The target was a bacterial carrier domain-containing protein.

Target sequence: MTATAETKDRLRKVVVEALRLDRDPATVPDEGLRAALDIDSVAGLELLIWVENEFGIQIDDEDLSVLLVDSLNVLGDYVEERLAAADAVPSAGTPG

Starting nanobody, numbered sequentially along the chain: QVQLQESGGGLVQAGGSLRLSCAASGNINSISRMGWYRQAPGKEREFVAAILGNGITFYADSVKGRFTISRDNAKNTVYLQMNSLKPEDTAVYYCASLPNFYWGQGTQVTVSS

Here is the predicted structure of the unmutated complex.
């Protein structure tokens, strides 16, 4: 199963904002984002950093790559998996 | 709060070198990744380089081969070694902690022809 529609809708907004796109977030495709949005390695890094900030999660440094940003389903599953792990850590994981 | 302080900027002739420093202080427990950005007059801020917690680095195409990002983990300080400087590198350079984008005050780099 893939990430929830709610998570993917939030991801679409982050994609538009992080990449400074002039488009409706609803038009961001679920798959093939690299080609559709011309995402190179630096743009992919910046996008994933914005995703971390938006959801309050940590993406493993090894996973900060354009491959993770090519599918909202893959990225959304990753985000939801990290959110579940973060909720398992008590207040010690709170930023600040 | 995180506080970032850039230093090392100045005026240099084209072809010259500068080394920028970014020292982090305050609530630095989650600072593992740092980046450098720059902003020229009338332009938007653009990515220059980043270093991740595992040491992996990223560089904008315009600076690859000329700039090197490095860090001193014991001091929570990141450096940007800038070689073969061009007038196009003239900008205010900012460091940022990632992912939260805590920004420093900036340091001016001016490359004269």
């Amino acid at each position: 199963m893939t990430a929830t529609a709610e998570t993917k809708d939030r991801l679409r907004k982050v994609v538009v904002e992080a990449l400074r796109l002039d488009r409706d977030p609803a038009t961001v495709p679920d798959e093939g984002l690299r080609a559709a949005l011309d995402i190179d390695s630096v743009a992919g890094l910046e996008l994933l950093i914005w995703v971390e900030n938006e959801f309050g999660i940590q993406i493993d440094d090894e996973d900060l790559s354009v491959l993770l940003v090519d599918s909202l389903n893959v990225l959304g599953d990753y985000v939801e998996e990290r959110l579940a792990a973060a909720d398992a850590v008590p207040s010690a994981g709170t930023p600040g | 709060q995180v506080q970032l302080q850039e230093s090392g900027g100045g005026l240099v002739q084209a072809g010259g070198s500068l080394r920028l420093s970014c020292a982090a202080s305050g609530n630095i427990n989650s600072i593992s990744r740092m980046g450098w950005y720059r902003q020229a007059p009338g332009k938007e801020r653009e990515f220059v380089a980043a270093i991740l917690g595992n040491g992996i680095t990223f560089y904008a195409d315009s600076v690859k081969g000329r700039f090197t990002i490095s860090r001193d983990n014991a001091k929570n300080t990141v450096y940007l070694q800038m070689n073969s400087l061009k007038p196009e590198d003239t900008a205010v350079y900012y460091c940022a902690s990632l992912p939260n984008f805590y920004w420093g005050q900036g340091t001016q780099v001016t490359v004269s022809s």

All structures and binding effects here were computed predictions, not measurements.

## Mutant 1

The first mutant combined G53→T + F58→V + P99→F. In the starting nanobody, the initial reference, G53 in CDR2 made a backbone hydrogen bond to target D61, F58 lay against target L45, and P99 in CDR3 touched target I49 and E52.

This variant was predicted to engage the target far less strongly than the reference. No reliable pose emerged. Valine may have been too short for L45, but both loops changed at once, leaving the cause open.

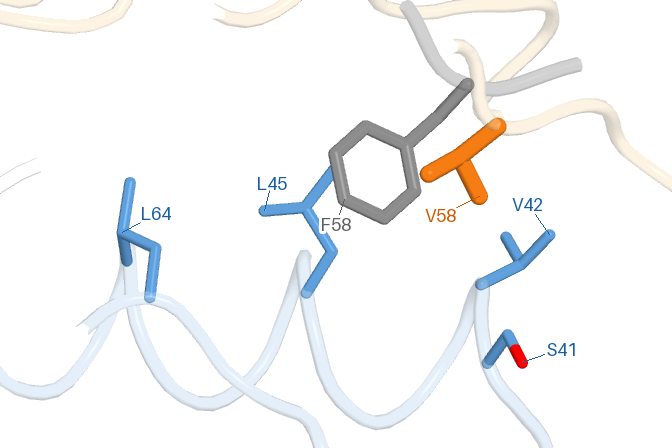
F58→V near target V42, L45 and L64, with the old side chain gray, the new one orange and target residues blue. Throughout, dashed lines are the polar contacts of just the one model drawn; the text goes by what most predictions agree on, which may be fewer bonds.

## Mutant 2

Next came R33→Y + L52→R + F101→Y. R33 in CDR1 formed salt bridges with target E52 and D61, hydrogen-bonded to the I59 backbone and touched I49. Binder L52 rested on target D61 and L64, and F101 on target I49 and W50.

With these swaps, the nanobody was expected to bind much worse. Its placement was uncertain. Tyrosine at 33 could not form salt bridges, which was one plausible cause.

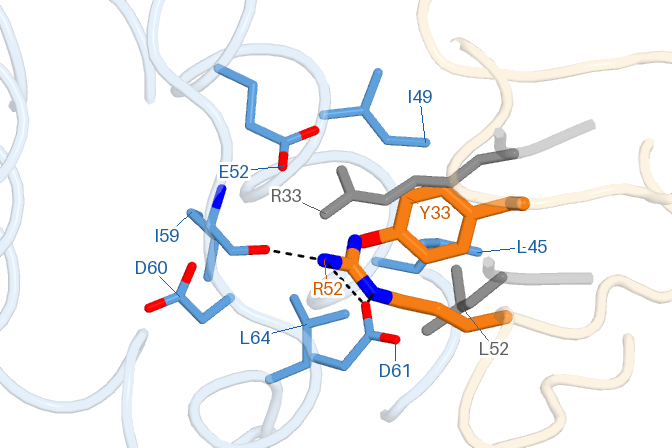
R33→Y and L52→R beside target E52, D61 and L64.

## Mutant 3

R33→W + G53→D changed two partners of target D61, one salt-bridged to it and one hydrogen-bonded through the backbone.

Predicted binding worsened sharply, with no dependable pose. Removing a positive charge and adding a negative one probably suited the target's acidic E52/D60/D61 patch poorly.

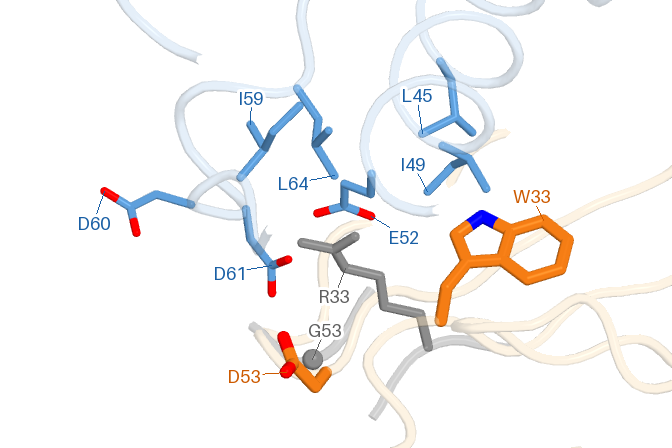
R33→W and G53→D overlaid on the reference pose, near target E52, D60 and D61.

## Mutant 4

This mutant carried G53→K + Y59→W + F101→I. G53 hydrogen-bonded to target D61, Y59 in CDR2 grazed target V42, and F101 covered target I49 and W50.

The combination was unfavorable for predicted binding. K53 kept the backbone bond and W59 still only grazed V42, but I101 made no lasting contact, and binder N54 lost its hold on target D61. New contacts from P99 to target Q58 and from N100 to target N53 apparently did not make up for those losses.

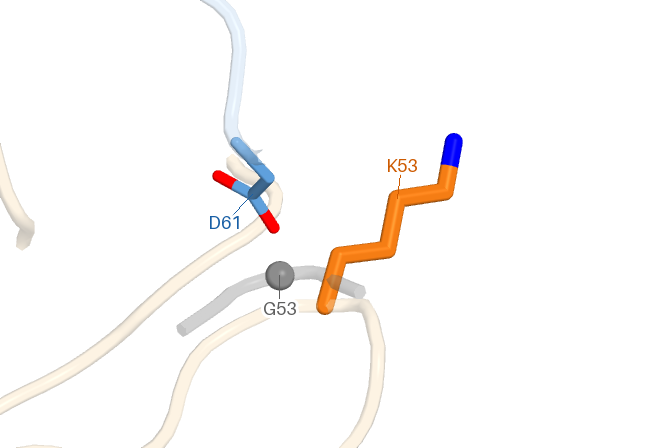
G53→K next to target D61.

## Mutant 5

F58→M + L98→S altered two hydrophobic contacts, F58 with target L45 and L98, in CDR3, with target I49.

Relative to the reference, this made a far poorer predicted binder, with no clear docking position. L45 and I49 sat one helical turn apart, forming a greasy strip that a flexible methionine and a small polar serine probably covered badly.

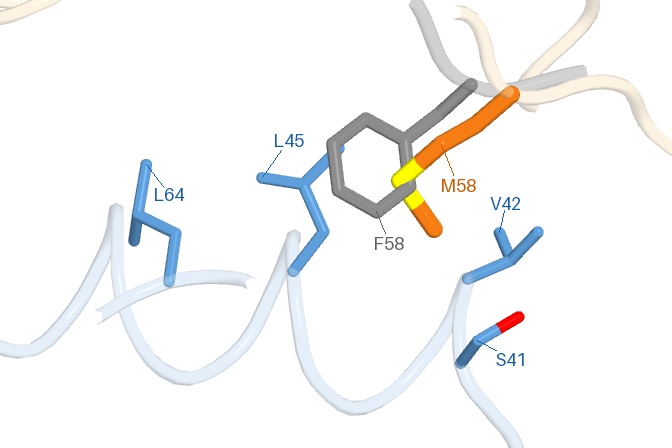
F58→M near target V42, L45 and L64.

## Mutant 6

In L52→F + L98→N, the two leucines being replaced had touched target D61 and L64, and target I49, respectively.

The bottom line was much poorer predicted binding. The complex could not be placed with confidence. Phenylalanine may have crowded its site, or the polar asparagine may have been a poor partner for I49.

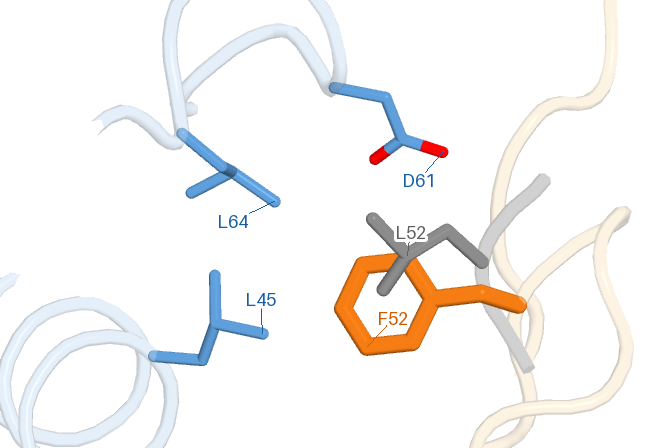
L52→F among target L45, D61 and L64.

## Mutant 7

F58→A + L98→R returned to the binder residues covering target L45 and I49.

This variant was modelled as engaging the target far more weakly than the reference, and no convincing pose appeared. Alanine removed the ring while arginine put a charge by I49, so the hydrophobic strip likely lost both partners.

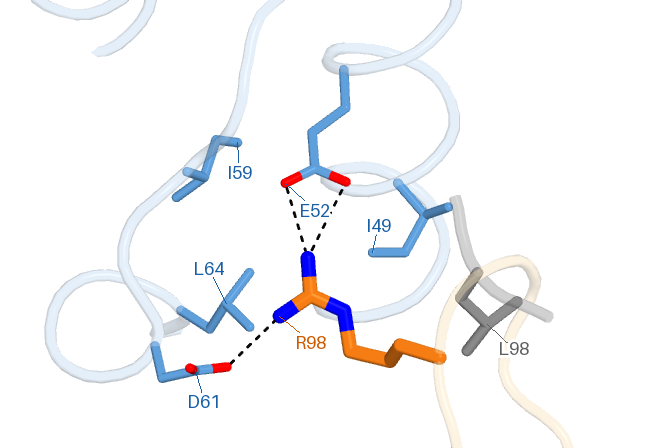
L98→R near target I49, E52 and D61.

## Mutant 8

R33→Y + G53→R + F58→V replaced the salt bridges to target E52 and D61, the glycine bonded to D61, and the ring on target L45.

With these swaps, the nanobody was expected to bind much worse. Its pose was unresolved. An arginine at 53 did not appear to substitute for the one at 33, although shortening F58 clouded that reading.

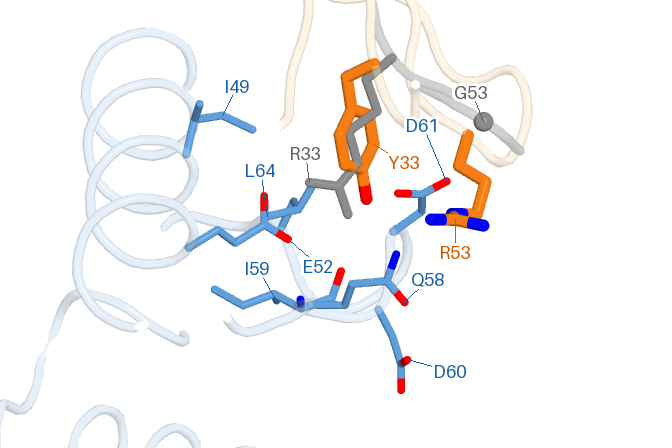
R33→Y and G53→R overlaid on the reference pose, near target E52, I59 and D61.

## Mutant 9

Here the swaps were N54→S + F58→I + F101→M. N54 in CDR2 touched target D61 and made a backbone hydrogen bond to it. F58 contacted target L45, and F101 target I49 and W50.

Computed binding fell steeply, and no trustworthy pose remained. Both phenylalanine replacements were still hydrophobic, hinting that ring shape mattered too, though N54→S may have contributed.

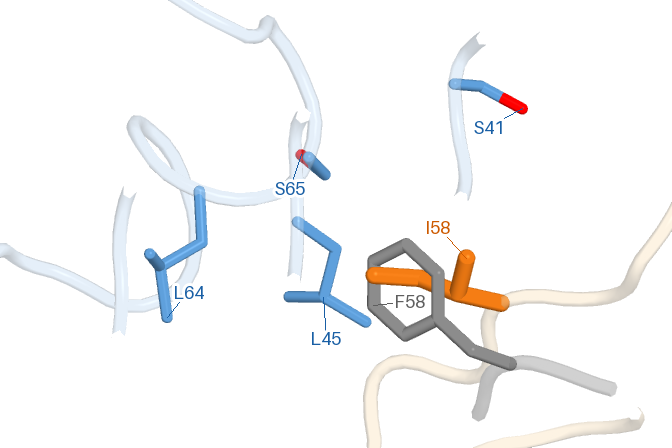
F58→I near target S41, L45 and L64.

## Mutant 10

R33→K + N100→R kept the charge at 33, where arginine reached target I49, E52, I59 and D61. N100 in CDR3 only brushed target N53.

The pair was unfavorable for predicted binding. K33 kept the E52 salt bridge and I59 backbone bond and picked up target L64, but lost I49 and D61. R100 stayed marginal. Lysine's single amino group probably could not span two acids as arginine's broad guanidinium had.

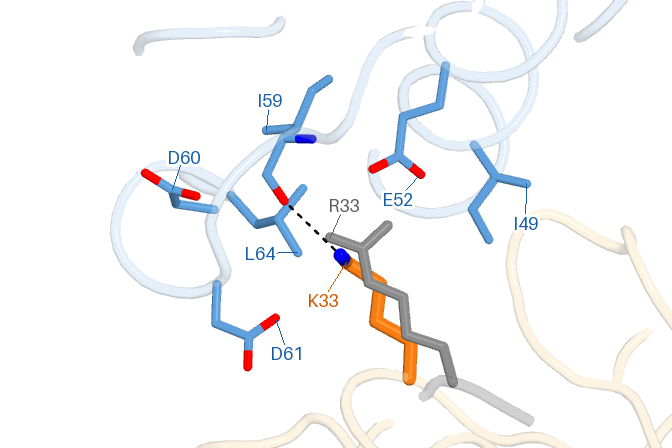
R33→K among target E52, I59, D61 and L64.

## Mutant 11

R33→K + G53→K put lysines in place of the arginine bridging target E52 and D61 and the glycine bonded to D61.

Against the reference, this was a poorer predicted binder. K33 touched target L45 and I49 and paired with E52, but lost D61 and I59. K53 kept the backbone bond without adding a salt bridge. Both K33 mutants had lost the D61 bridge, suggesting that charge alone was insufficient.

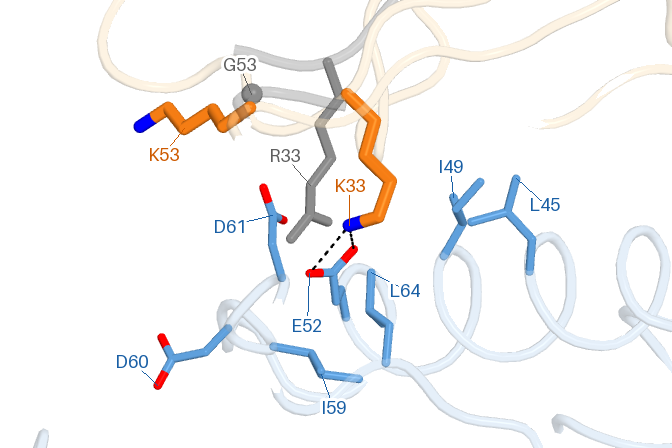
R33→K and G53→K near target L45, I49, E52 and D61.

## Mutant 12

N54→P + P99→L + N100→D changed both CDR2 and CDR3. N54 had held target D61, P99 had touched target I49 and E52, and N100 had skimmed target N53.

The net result was far poorer predicted binding, without a settled pose. Proline has no backbone NH to donate, so it may have broken the D61 bond. Loosening CDR3 and adding an acid could also have hurt.

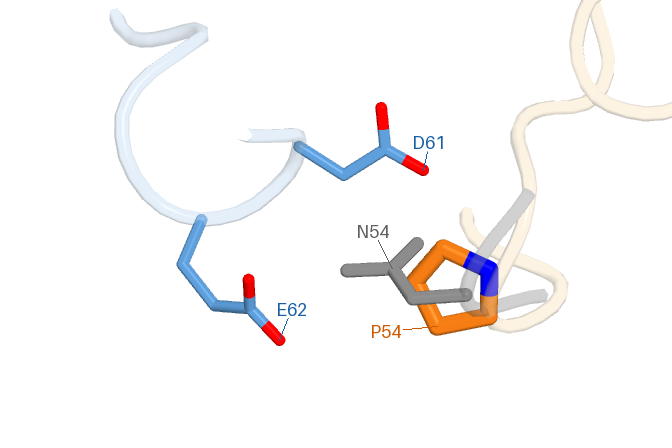
N54→P beside target D61 and E62.

## Mutant 13

The next set was N29→S + L98→F + F101→Y. N29 in CDR1 had no persistent target contact, L98 touched target I49, and F101 touched target I49 and W50.

This variant was predicted to engage the target more strongly than the reference, and it became the new reference. F98 and Y101 both lay on I49, while S29 made no steady contact. The W50 contact disappeared, as did one between binder F47 and target E46, so the contacts alone did not explain the gain. A larger hydrophobic face at 98 may have covered I49 better. F101→Y had also been in mutant 2, whose drop now seemed more attributable to its other swaps.

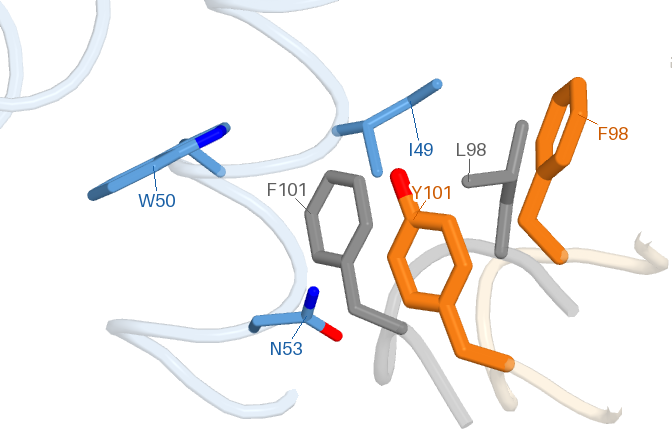
F101→Y and L98→F near target I49, W50 and N53.

## Mutant 14

I56→R + N100→K was made on the new reference, where neither I56 in CDR2 nor N100 touched the target consistently.

With these swaps, the nanobody was expected to bind better, and both were carried forward into the reference. R56 hydrogen-bonded to the backbone of target D61 and L64, and K100 touched the target's terminal G96. The arginine bonds looked the likelier cause, since chain ends tend to be mobile, and extra positive charge may have suited the acidic target. Neither swap was tested alone.

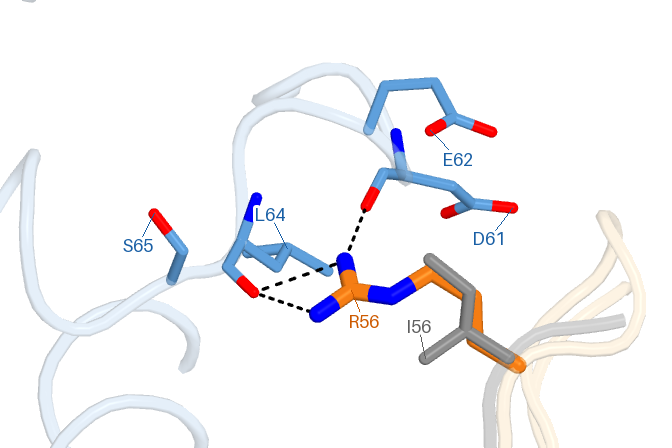
I56→R near target D61, E62, L64 and S65.

## Mutant 15

L52→H + P99→H introduced two histidines. Binder L52 lay against target D61 and L64, while P99 now touched target E52 and made a backbone hydrogen bond to target N53.

Predicted binding worsened greatly, leaving no credible pose. A polar ring may have fitted poorly against L64, and losing proline may have reshaped CDR3.

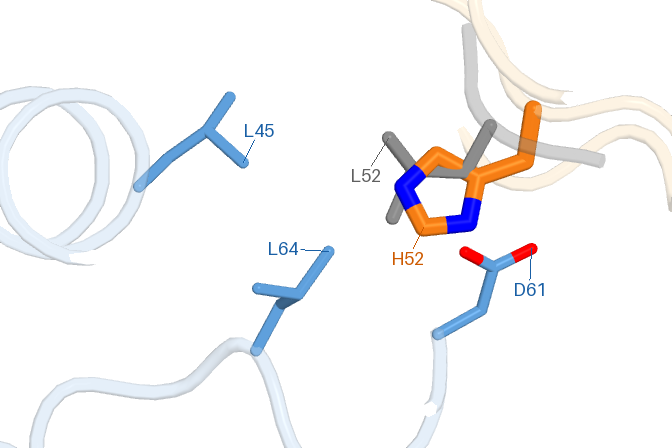
L52→H overlaid on the reference pose, near target L45, D61 and L64.

## Mutant 16

R33→N + L52→G shortened two side chains. R33 had bridged target E52 and D61 and bonded to the I59 backbone, and L52 had rested on target D61 and L64.

The pair was strongly unfavorable for computed binding, and the docking was indeterminate. Asparagine lacked the charge and reach for both acids, and glycine probably left a gap over L64.

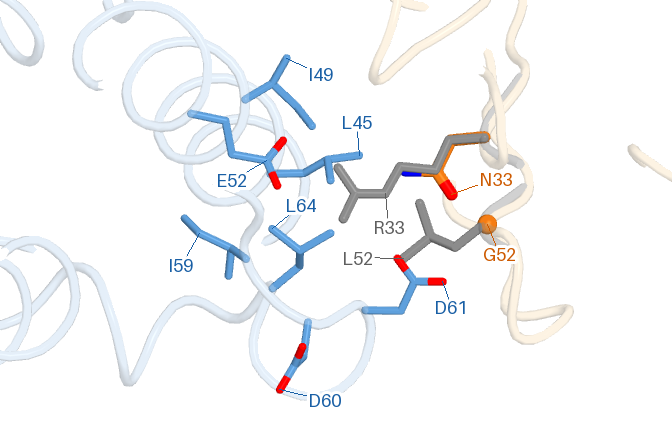
R33→N and L52→G overlaid on the reference pose, near target E52, D61 and L64.

## Mutant 17

In L52→F + R56→K + Y101→S, the outgoing leucine had touched target D61 and L64, the arginine had bonded to their backbone, and the tyrosine had covered target I49.

Compared with the reference, this made a much poorer predicted binder, with no firm pose. Crowding at 52, fewer hydrogen-bond donors at 56 and a missing ring at 101 were all plausible causes.

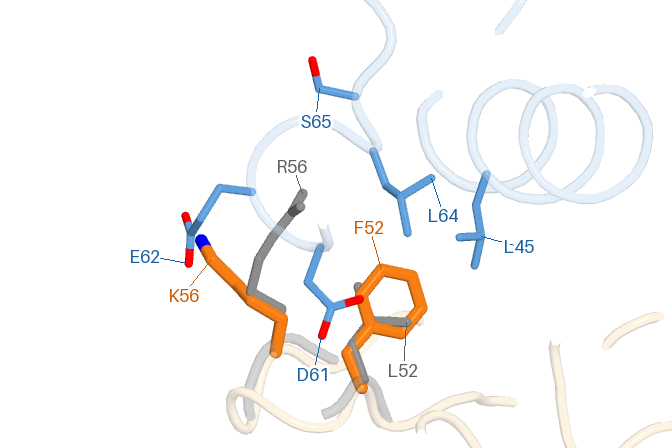
L52→F and R56→K overlaid on the reference pose, near target D61, L64 and S65.

## What the predictions favored

The best design was mutant 14, carrying N29→S + I56→R + L98→F + N100→K + F101→Y. It was predicted to bind far better than the start, with moderate confidence in its interface.

Final sequence: QVQLQESGGGLVQAGGSLRLSCAASGNISSISRMGWYRQAPGKEREFVAAILGNGRTFYADSVKGRFTISRDNAKNTVYLQMNSLKPEDTAVYYCASFPKYYWGQGTQVTVSS

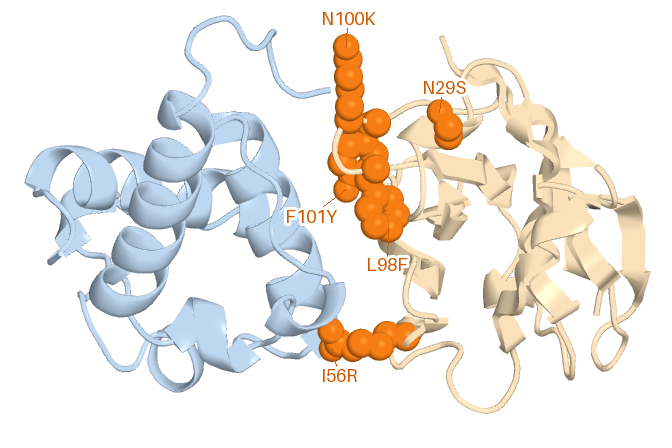
The final complex, with the target pale blue, the binder pale orange and side chains that differ from the start as orange spheres.

Because swaps always came in groups, the preferences at individual positions were inferences. On the polar side, the predictions favored arginine at binder 33, bridging target E52 and D61, and arginine at 56, bonding to the backbone of target D61 and L64. Between them, leucine at 52 covered target L64, while G53 and N54 held target D61 through backbone bonds.

The target's hydrophobic helix face seemed to want aromatic rings: binder F47 on V42 and L45, F58 on L45, and F98 and Y101 on I49. P99 sat against target E52, with a lysine accepted next door at 100. In the framework, binder Y37 hydrogen-bonded to target E46 and binder E44 paired with target R20, while the binder's own D61 lay close to the like-charged target D40. None of these framework positions was varied.

Every mutant that replaced binder R33, L52, G53, N54, F58 or P99 had weaker predicted binding. The predictions favored keeping those residues and adding contacts from unused positions nearby, while avoiding small or polar side chains against target L45 and I49 and new acids near target E52 and D61.